Designing a minibinder against a DUF7344 domain

How does a small helical protein grip a surface that is partly greasy and partly charged? Our target, a DUF7344 domain-containing protein from Haloarcula sp. Atlit-7R, poses that problem. Its F7, L28, L31, A32 and V82 offer nonpolar surface, while its D12, K22, R25 and D33 need water or a polar partner.

The target sequence: MTNRSAFPELSDTEYHSLLSSKRRRATLVALADQEHPVDLTDLAVAVGAHETNTPASEVAVDDLVVLSLHHHHLPKMNDLGVLDYDPKTKRVR

The 80-residue starting binder: SFSEAYVVRILFFIVGRLAEGQSGNPELRKKLEEVIKQYGGVEELMKKLKSMKPSARQELAKKVIKKLVEKIDEVMEEQQ

Predicted structure:
């Protein structure tokens, strides 16, 4: 049985691209606080909470945050190899 | 099988890039280095992370990445 973890190699351009988006930075912080796997809805609430400095218990699900995470940010972060997003189950592993 | 890995990977990428001095933004690099100094510098933080149990490692990585992102946010918002 072989378990391996390989760090993705990001170019300087990919590294800056990853971190240039406020939403992707908030996503990294939100994922650090969550038990995995994390479903998209819970992630969107946590991202909204971080972006507004508001406790997550006071943040409602924002459809625009959900859509941008699902269609843009999580696929991009998955392609960069920094997380594993399954768009069918809508979970980050 | 390694679900701990993405937070630790991102921290290692950020810290590794800082240690290599390859950022094109010297103000951002300075602010991120200030955060890392609170943990003894890049080499000491990496030693600490490698020696910790997985749950303690993840807790420390969470704290450090939150502080690093906070500084990135400050620099990016000031440059808008």

The binder approaches with its first and fourth helices, and every replacement we discuss is on the binder. All structures and changes in binding are computed, and none has been confirmed by measurement.

1. We begin with A5F+Y6S+D73L. A5 has no steady contact, Y6 rests on target L31 and V82 and hydrogen-bonds to the A32 backbone, and D73 pairs with target R25. Carrying these, the binder is predicted to bind far worse than the starting design. No reliable pose emerges; losing both a ring and a salt bridge may be responsible.

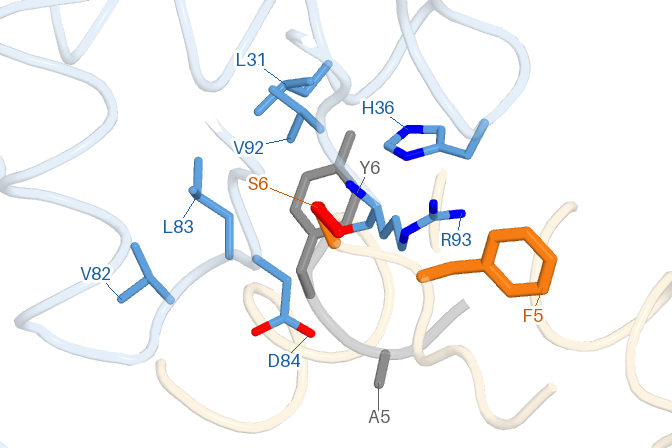
Y6S and A5F near target L31, H36 and V82, with old side chains gray, new ones orange and target residues blue. Dashes in these pictures mark polar contacts in a single prediction; the text follows the consensus of the predictions, so the two can differ.

2. I10Y replaces an isoleucine lying against target L28 and V82. The bottom line is poorer predicted binding. The tyrosine keeps both contacts and adds a hydrogen bond to the target's V82 backbone, so the contacts alone don't explain the decline.

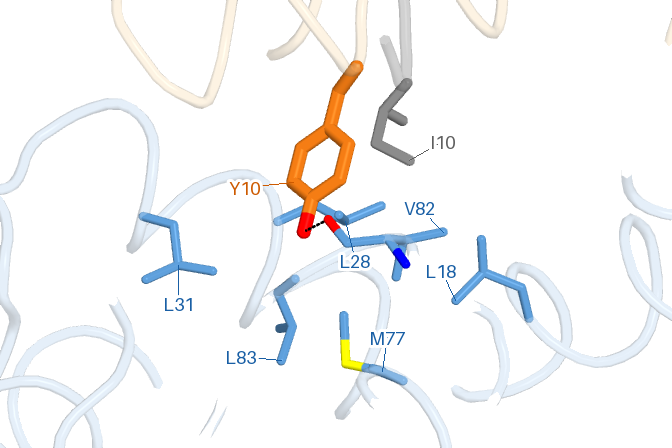
I10Y beside target L28, L31 and V82.

3. Next is Y6D+K62A+K66E+M76V. Besides Y6, this involves K62 on target A32, K66 on target V29 and D33, and M76 on target R25. Relative to the current lead, modelled binding is severely impaired, and no dependable pose remains. Plausibly, acids suit neither the nonpolar patch nor the neighbourhood of target D33.

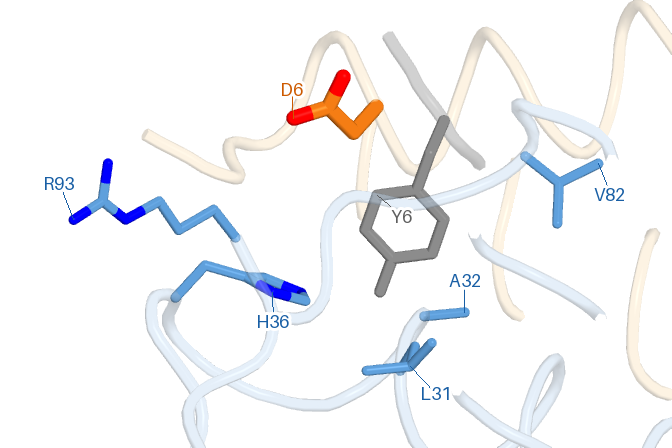
Y6D near target L31, A32 and V82.

4. R17K changes an arginine that forms a salt bridge with target D12 and leans on target Y15. What it produces is essentially unaltered predicted binding. Lysine keeps both interactions, so either long, positive side chain seems to serve. We keep arginine.

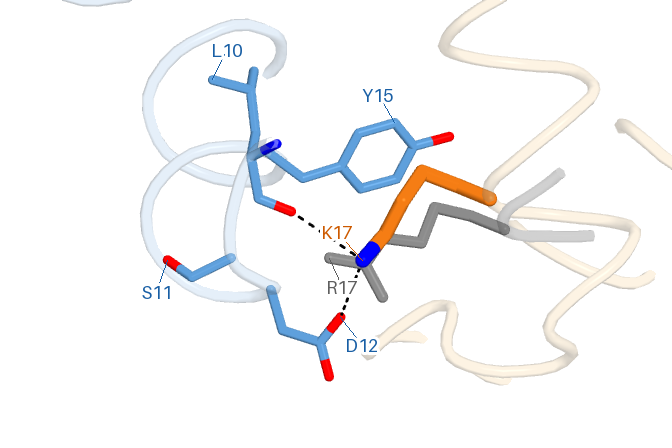
R17K beside target D12 and Y15.

5. In I65E+K66R+M76K+E77G, I65 only grazes target A32, K66 and E77 pair with target D33 and K22, and M76 lies on target R25. Under these replacements, computed binding is far worse. The binder cannot be placed reliably. A lysine beside target R25, with a nearby acid removed, may bring repulsion.

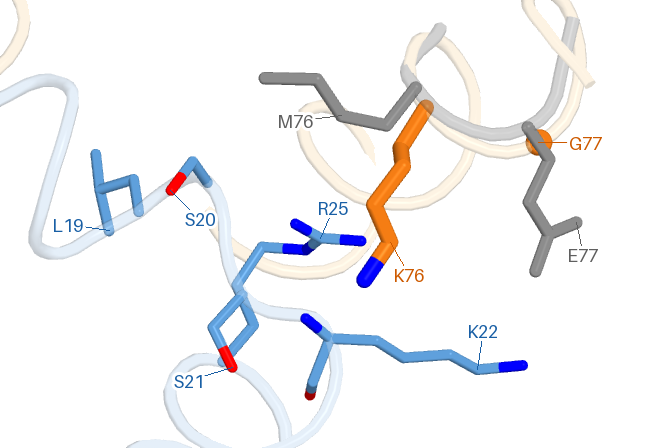
M76K and E77G near target K22 and R25, overlaid on the earlier design's pose.

6. Now take Y6W+Q22S+D73S+E77D. Y6 sits on target L31 and V82, Q22 brushes target D12, and D73 and E77 pair with target R25 and K22. Predicted binding increases, and this becomes the current lead. W6 spans target L28, L31, A32 and H36 and hydrogen-bonds to the V82 backbone. S22 hydrogen-bonds to target D12, while S73 hydrogen-bonds to target R25 and D77 takes over that salt bridge. The broader ring probably helps, but this design cannot apportion credit.

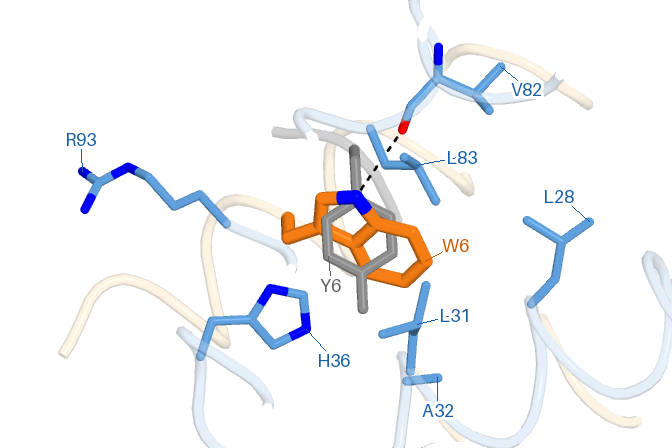
Y6W among target L28, L31, A32, H36 and V82.

7. With F2H+F12L+K62Y, we alter F2, which has no steady partner, F12 on target F7, and K62 on target A32 and D33. The binder is expected to bind worse than the current lead. Y62 reaches target L31 and H36, the pose shifts, and W6 loses target A32 and its backbone hydrogen bond. The two rings may compete for one patch.

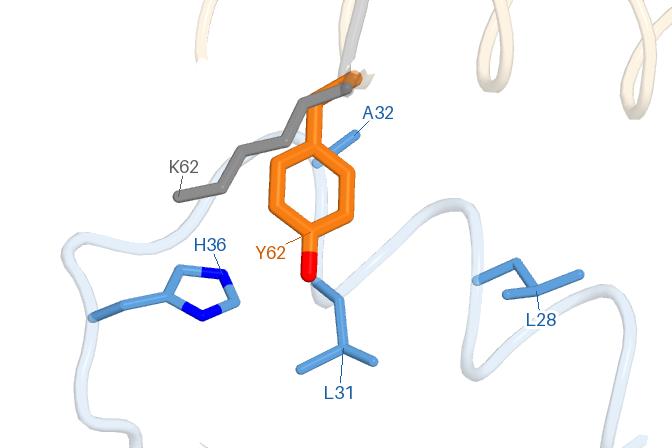
K62Y near target L31, A32 and H36, with the old binder overlaid on the new pose.

8. In S3R+F12W+R17F, S3 has no steady contact, F12 touches target F7, and R17 engages target D12, Y15 and the L10 backbone. On balance, modelled binding is about the same, and the lead stays. F17 lies across target Y15, H16 and L19, but in a shifted pose W6 trades away several contacts. Gains and losses may cancel.

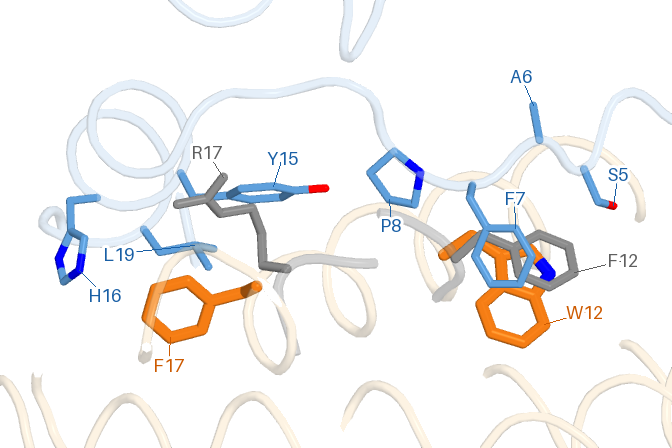
R17F and F12W near target F7, Y15, H16 and L19, with the old binder overlaid on the new pose.

9. W6L+F12D+R17K+D77W changes the residues on the target's L31 patch, F7, D12 and R25, respectively. Against the current lead, the binder is greatly impaired in predicted binding. No credible pose appears. R17K was tolerated alone, so suspicion falls on the two lost rings and the lost acid.

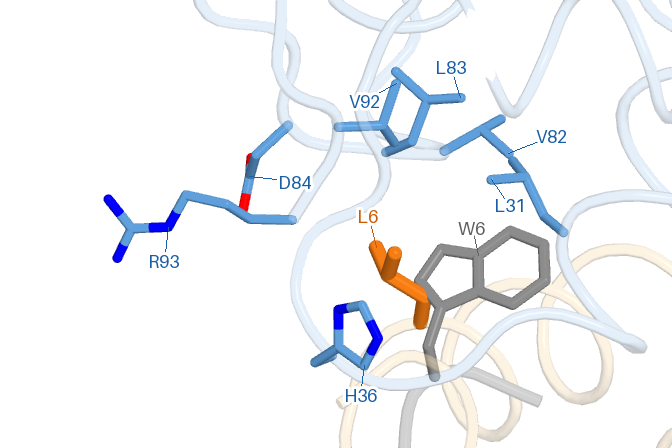
W6L near target L31, H36 and V82.

10. F12V+K66R+D77L alters the contact with target F7 and the salt bridges to target D33 and R25. These yield much weaker computed binding, with no trustworthy pose. Leucine cannot balance the charge of target R25, which may matter, though no replacement is isolated.

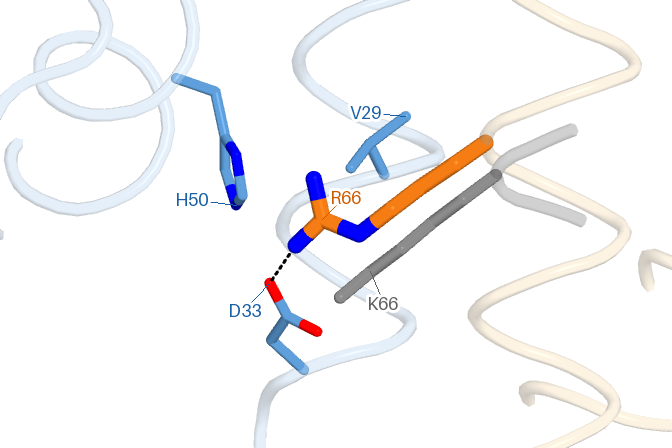
K66R near target V29, D33 and H50.

11. We return to I10Y, now in the W6 background, where I10 touches target V82. Predicted binding is far worse. The tyrosine meets target L28 and L31 instead, both partners of W6, which suggests crowding.

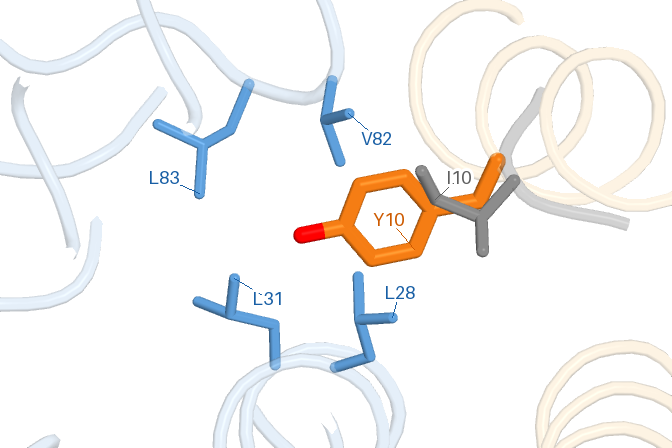
I10Y beside target L28, L31 and V82.

12. I10G removes that same side chain from target V82. The model shows a large decrease in binding. Glycine makes no steady contact, and probably leaves a gap while loosening the helix. Together with the tyrosine results, this suggests a site that is particular about size.

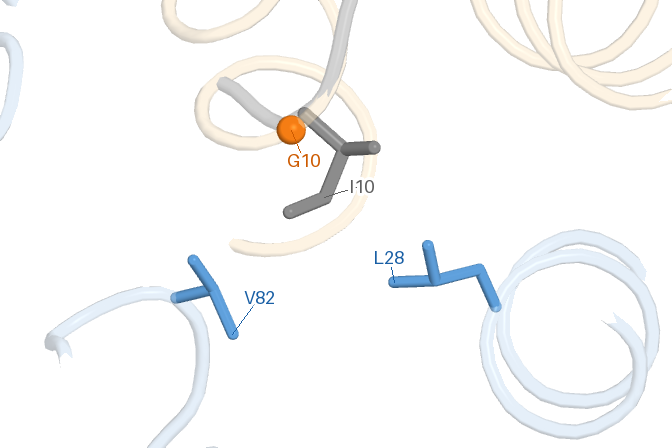
I10G near target L28 and V82.

13. N25F changes a loop residue that just brushes target H16. Carrying it, the binder is predicted to bind better, and it becomes the current lead. F25 lies against target D12 and H16, probably covering surface that the small, polar asparagine left open.

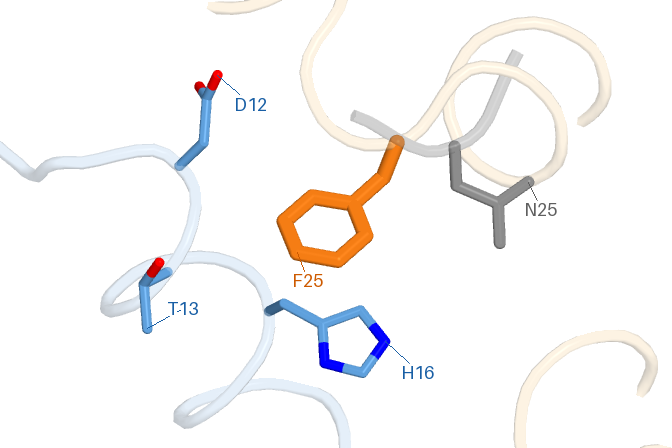
N25F beside target D12, T13 and H16.

14. R9G removes an arginine that now only skims target F7. The upshot is poorer modelled binding. Glycine skims it too, but binder I10 leaves target V82 and binder F12 leaves target F7. The cost may be indirect, through a more flexible first helix.

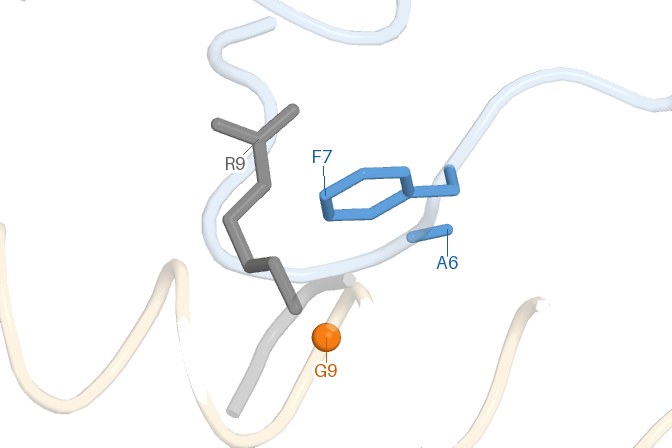
R9G near target A6 and F7.

15. For F2L+S22N+K62V, the old contacts are F2 on target R93, S22 hydrogen-bonded to target D12, and K62 on target A32. Compared with the current lead, expected binding is badly impaired. L2 moves to target H36, V62 touches target A32 and D33, and N22 lacks the hydrogen bond. That loss may contribute, as may binder I10 leaving target V82.

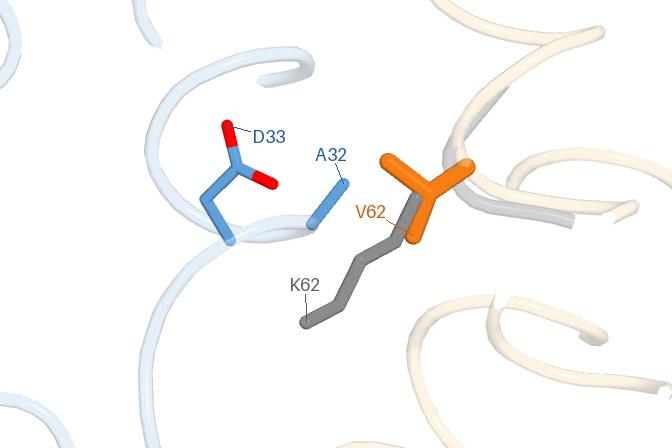
K62V beside target A32 and D33.

16. In I10Y+G21E+S23P, I10 rests on target L28 and V82, G21 has no steady contact, and S23 grazes target D12. The result is much weaker predicted binding. Y10 touches target F7 and L28, W6 loses its backbone hydrogen bond, and the loop gains nothing. Tyrosine again seems a poor fit, although the loop replacements may share the blame.

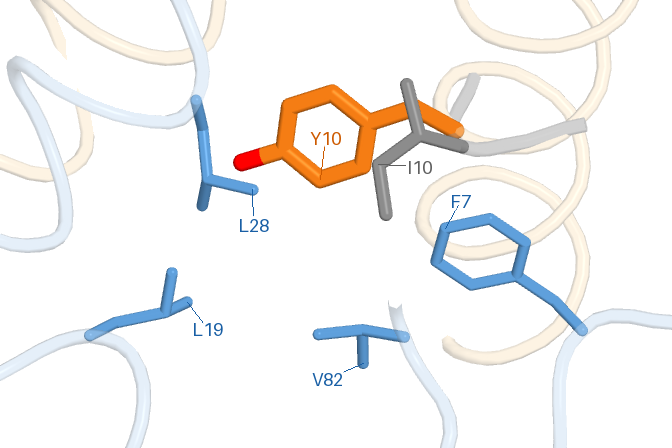
I10Y among target F7, L19, L28 and V82.

17. W6Y restores the original residue where tryptophan spans target L28, L31, A32 and H36 and bonds to the V82 backbone. Under this replacement, computed binding is far worse. Tyrosine touches target L31, H36 and L83 but loses the rest. Here position 6 is isolated, and the indole's breadth and NH donor are the likely advantages.

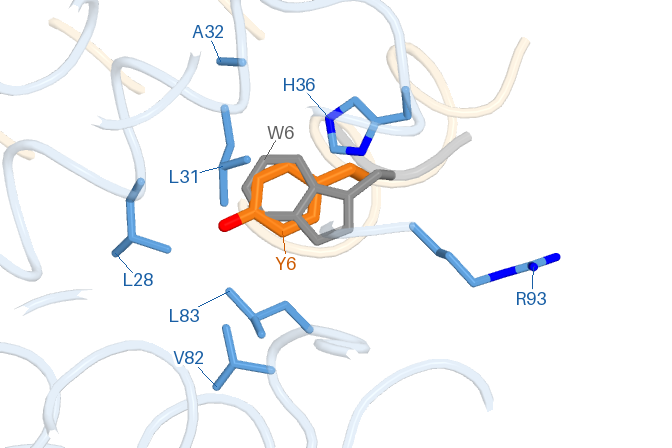
W6Y among target L28, L31, A32, H36 and V82.

18. R17V+F25H+K62Y alters R17 at target D12 and Y15, F25 at target D12 and H16, and K62 at target A32. Predicted binding drops sharply. H25 hydrogen-bonds to target H16, but V17 cannot form the salt bridge. Y62 spreads toward target V29 and H50, and once more the pose shifts and W6 loses contacts. Both losses probably count.

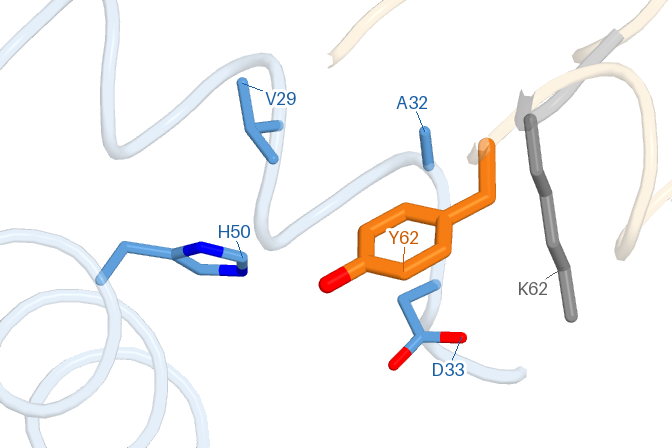
K62Y near target V29, A32, D33 and H50.

19. Consider F13M+F25I+I65V. F13 touches target F7, P8, L10, Y15, L18 and V82, F25 lies on target D12 and H16, and I65 grazes target A32. This binder is predicted to bind better than the current lead, and replaces it. Of those partners, M13 keeps only target F7, I25 keeps target H16, and V65 has none. Binder I10 moves from target V82 to F7, and S73 settles against target R25. These contacts don't readily explain the gain.

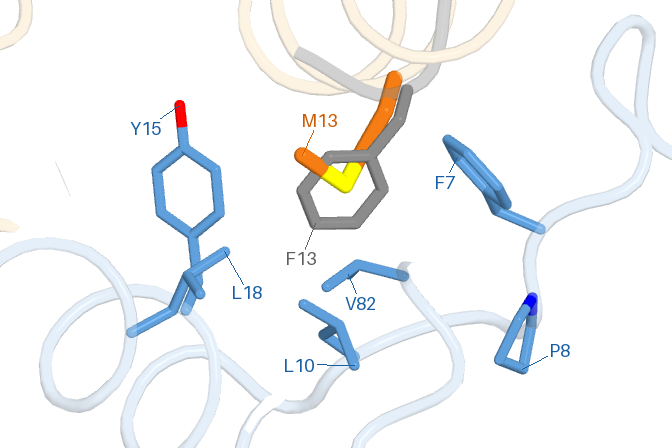
F13M near target F7, P8, Y15, L18 and V82.

That design is our best overall. It carries Y6W+F13M+Q22S+N25I+I65V+D73S+E77D, has a confidently modelled interface, and is predicted to bind far better than the start.

Its sequence: SFSEAWVVRILFMIVGRLAEGSSGIPELRKKLEEVIKQYGGVEELMKKLKSMKPSARQELAKKVVKKLVEKISEVMDEQQ

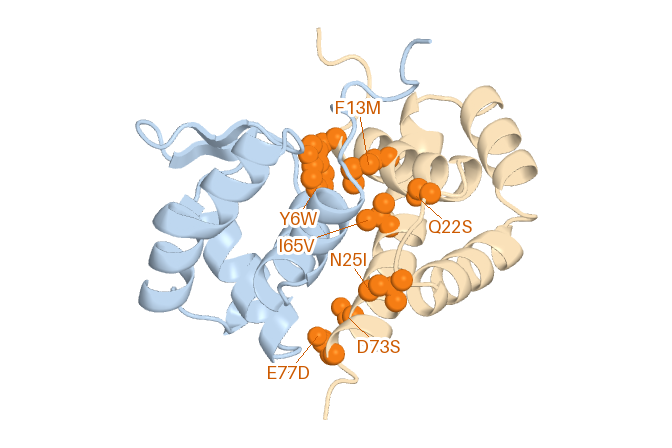
The whole final complex, target pale blue and binder pale orange, with side chains that differ from the start as orange spheres.

So what does this target want? The predictions favor tryptophan at binder position 6, covering the target's L28, L31, A32 and H36 and bonding to its V82 backbone. They favor a medium-sized nonpolar residue, isoleucine, at 10, which joins binder R9 and M13 around target F7. At 17, arginine or lysine pairs with target D12, though the charge may not be essential. At 25, a hydrophobic side chain suits target H16.

On the fourth helix, the favored designs keep K66 opposite target D33 and surround target R25 with V69, I72 and M76, a hydrogen bond from S73 and an acid at 77. That evidence is softer, because replacements there always came in groups.

The predictions argue against tyrosine at 6 or 10, glycine at 9 or 10 and, more tentatively, tyrosine at 62 or losing the acid at 77. Above all, they favor new contacts that leave the tryptophan's seat undisturbed.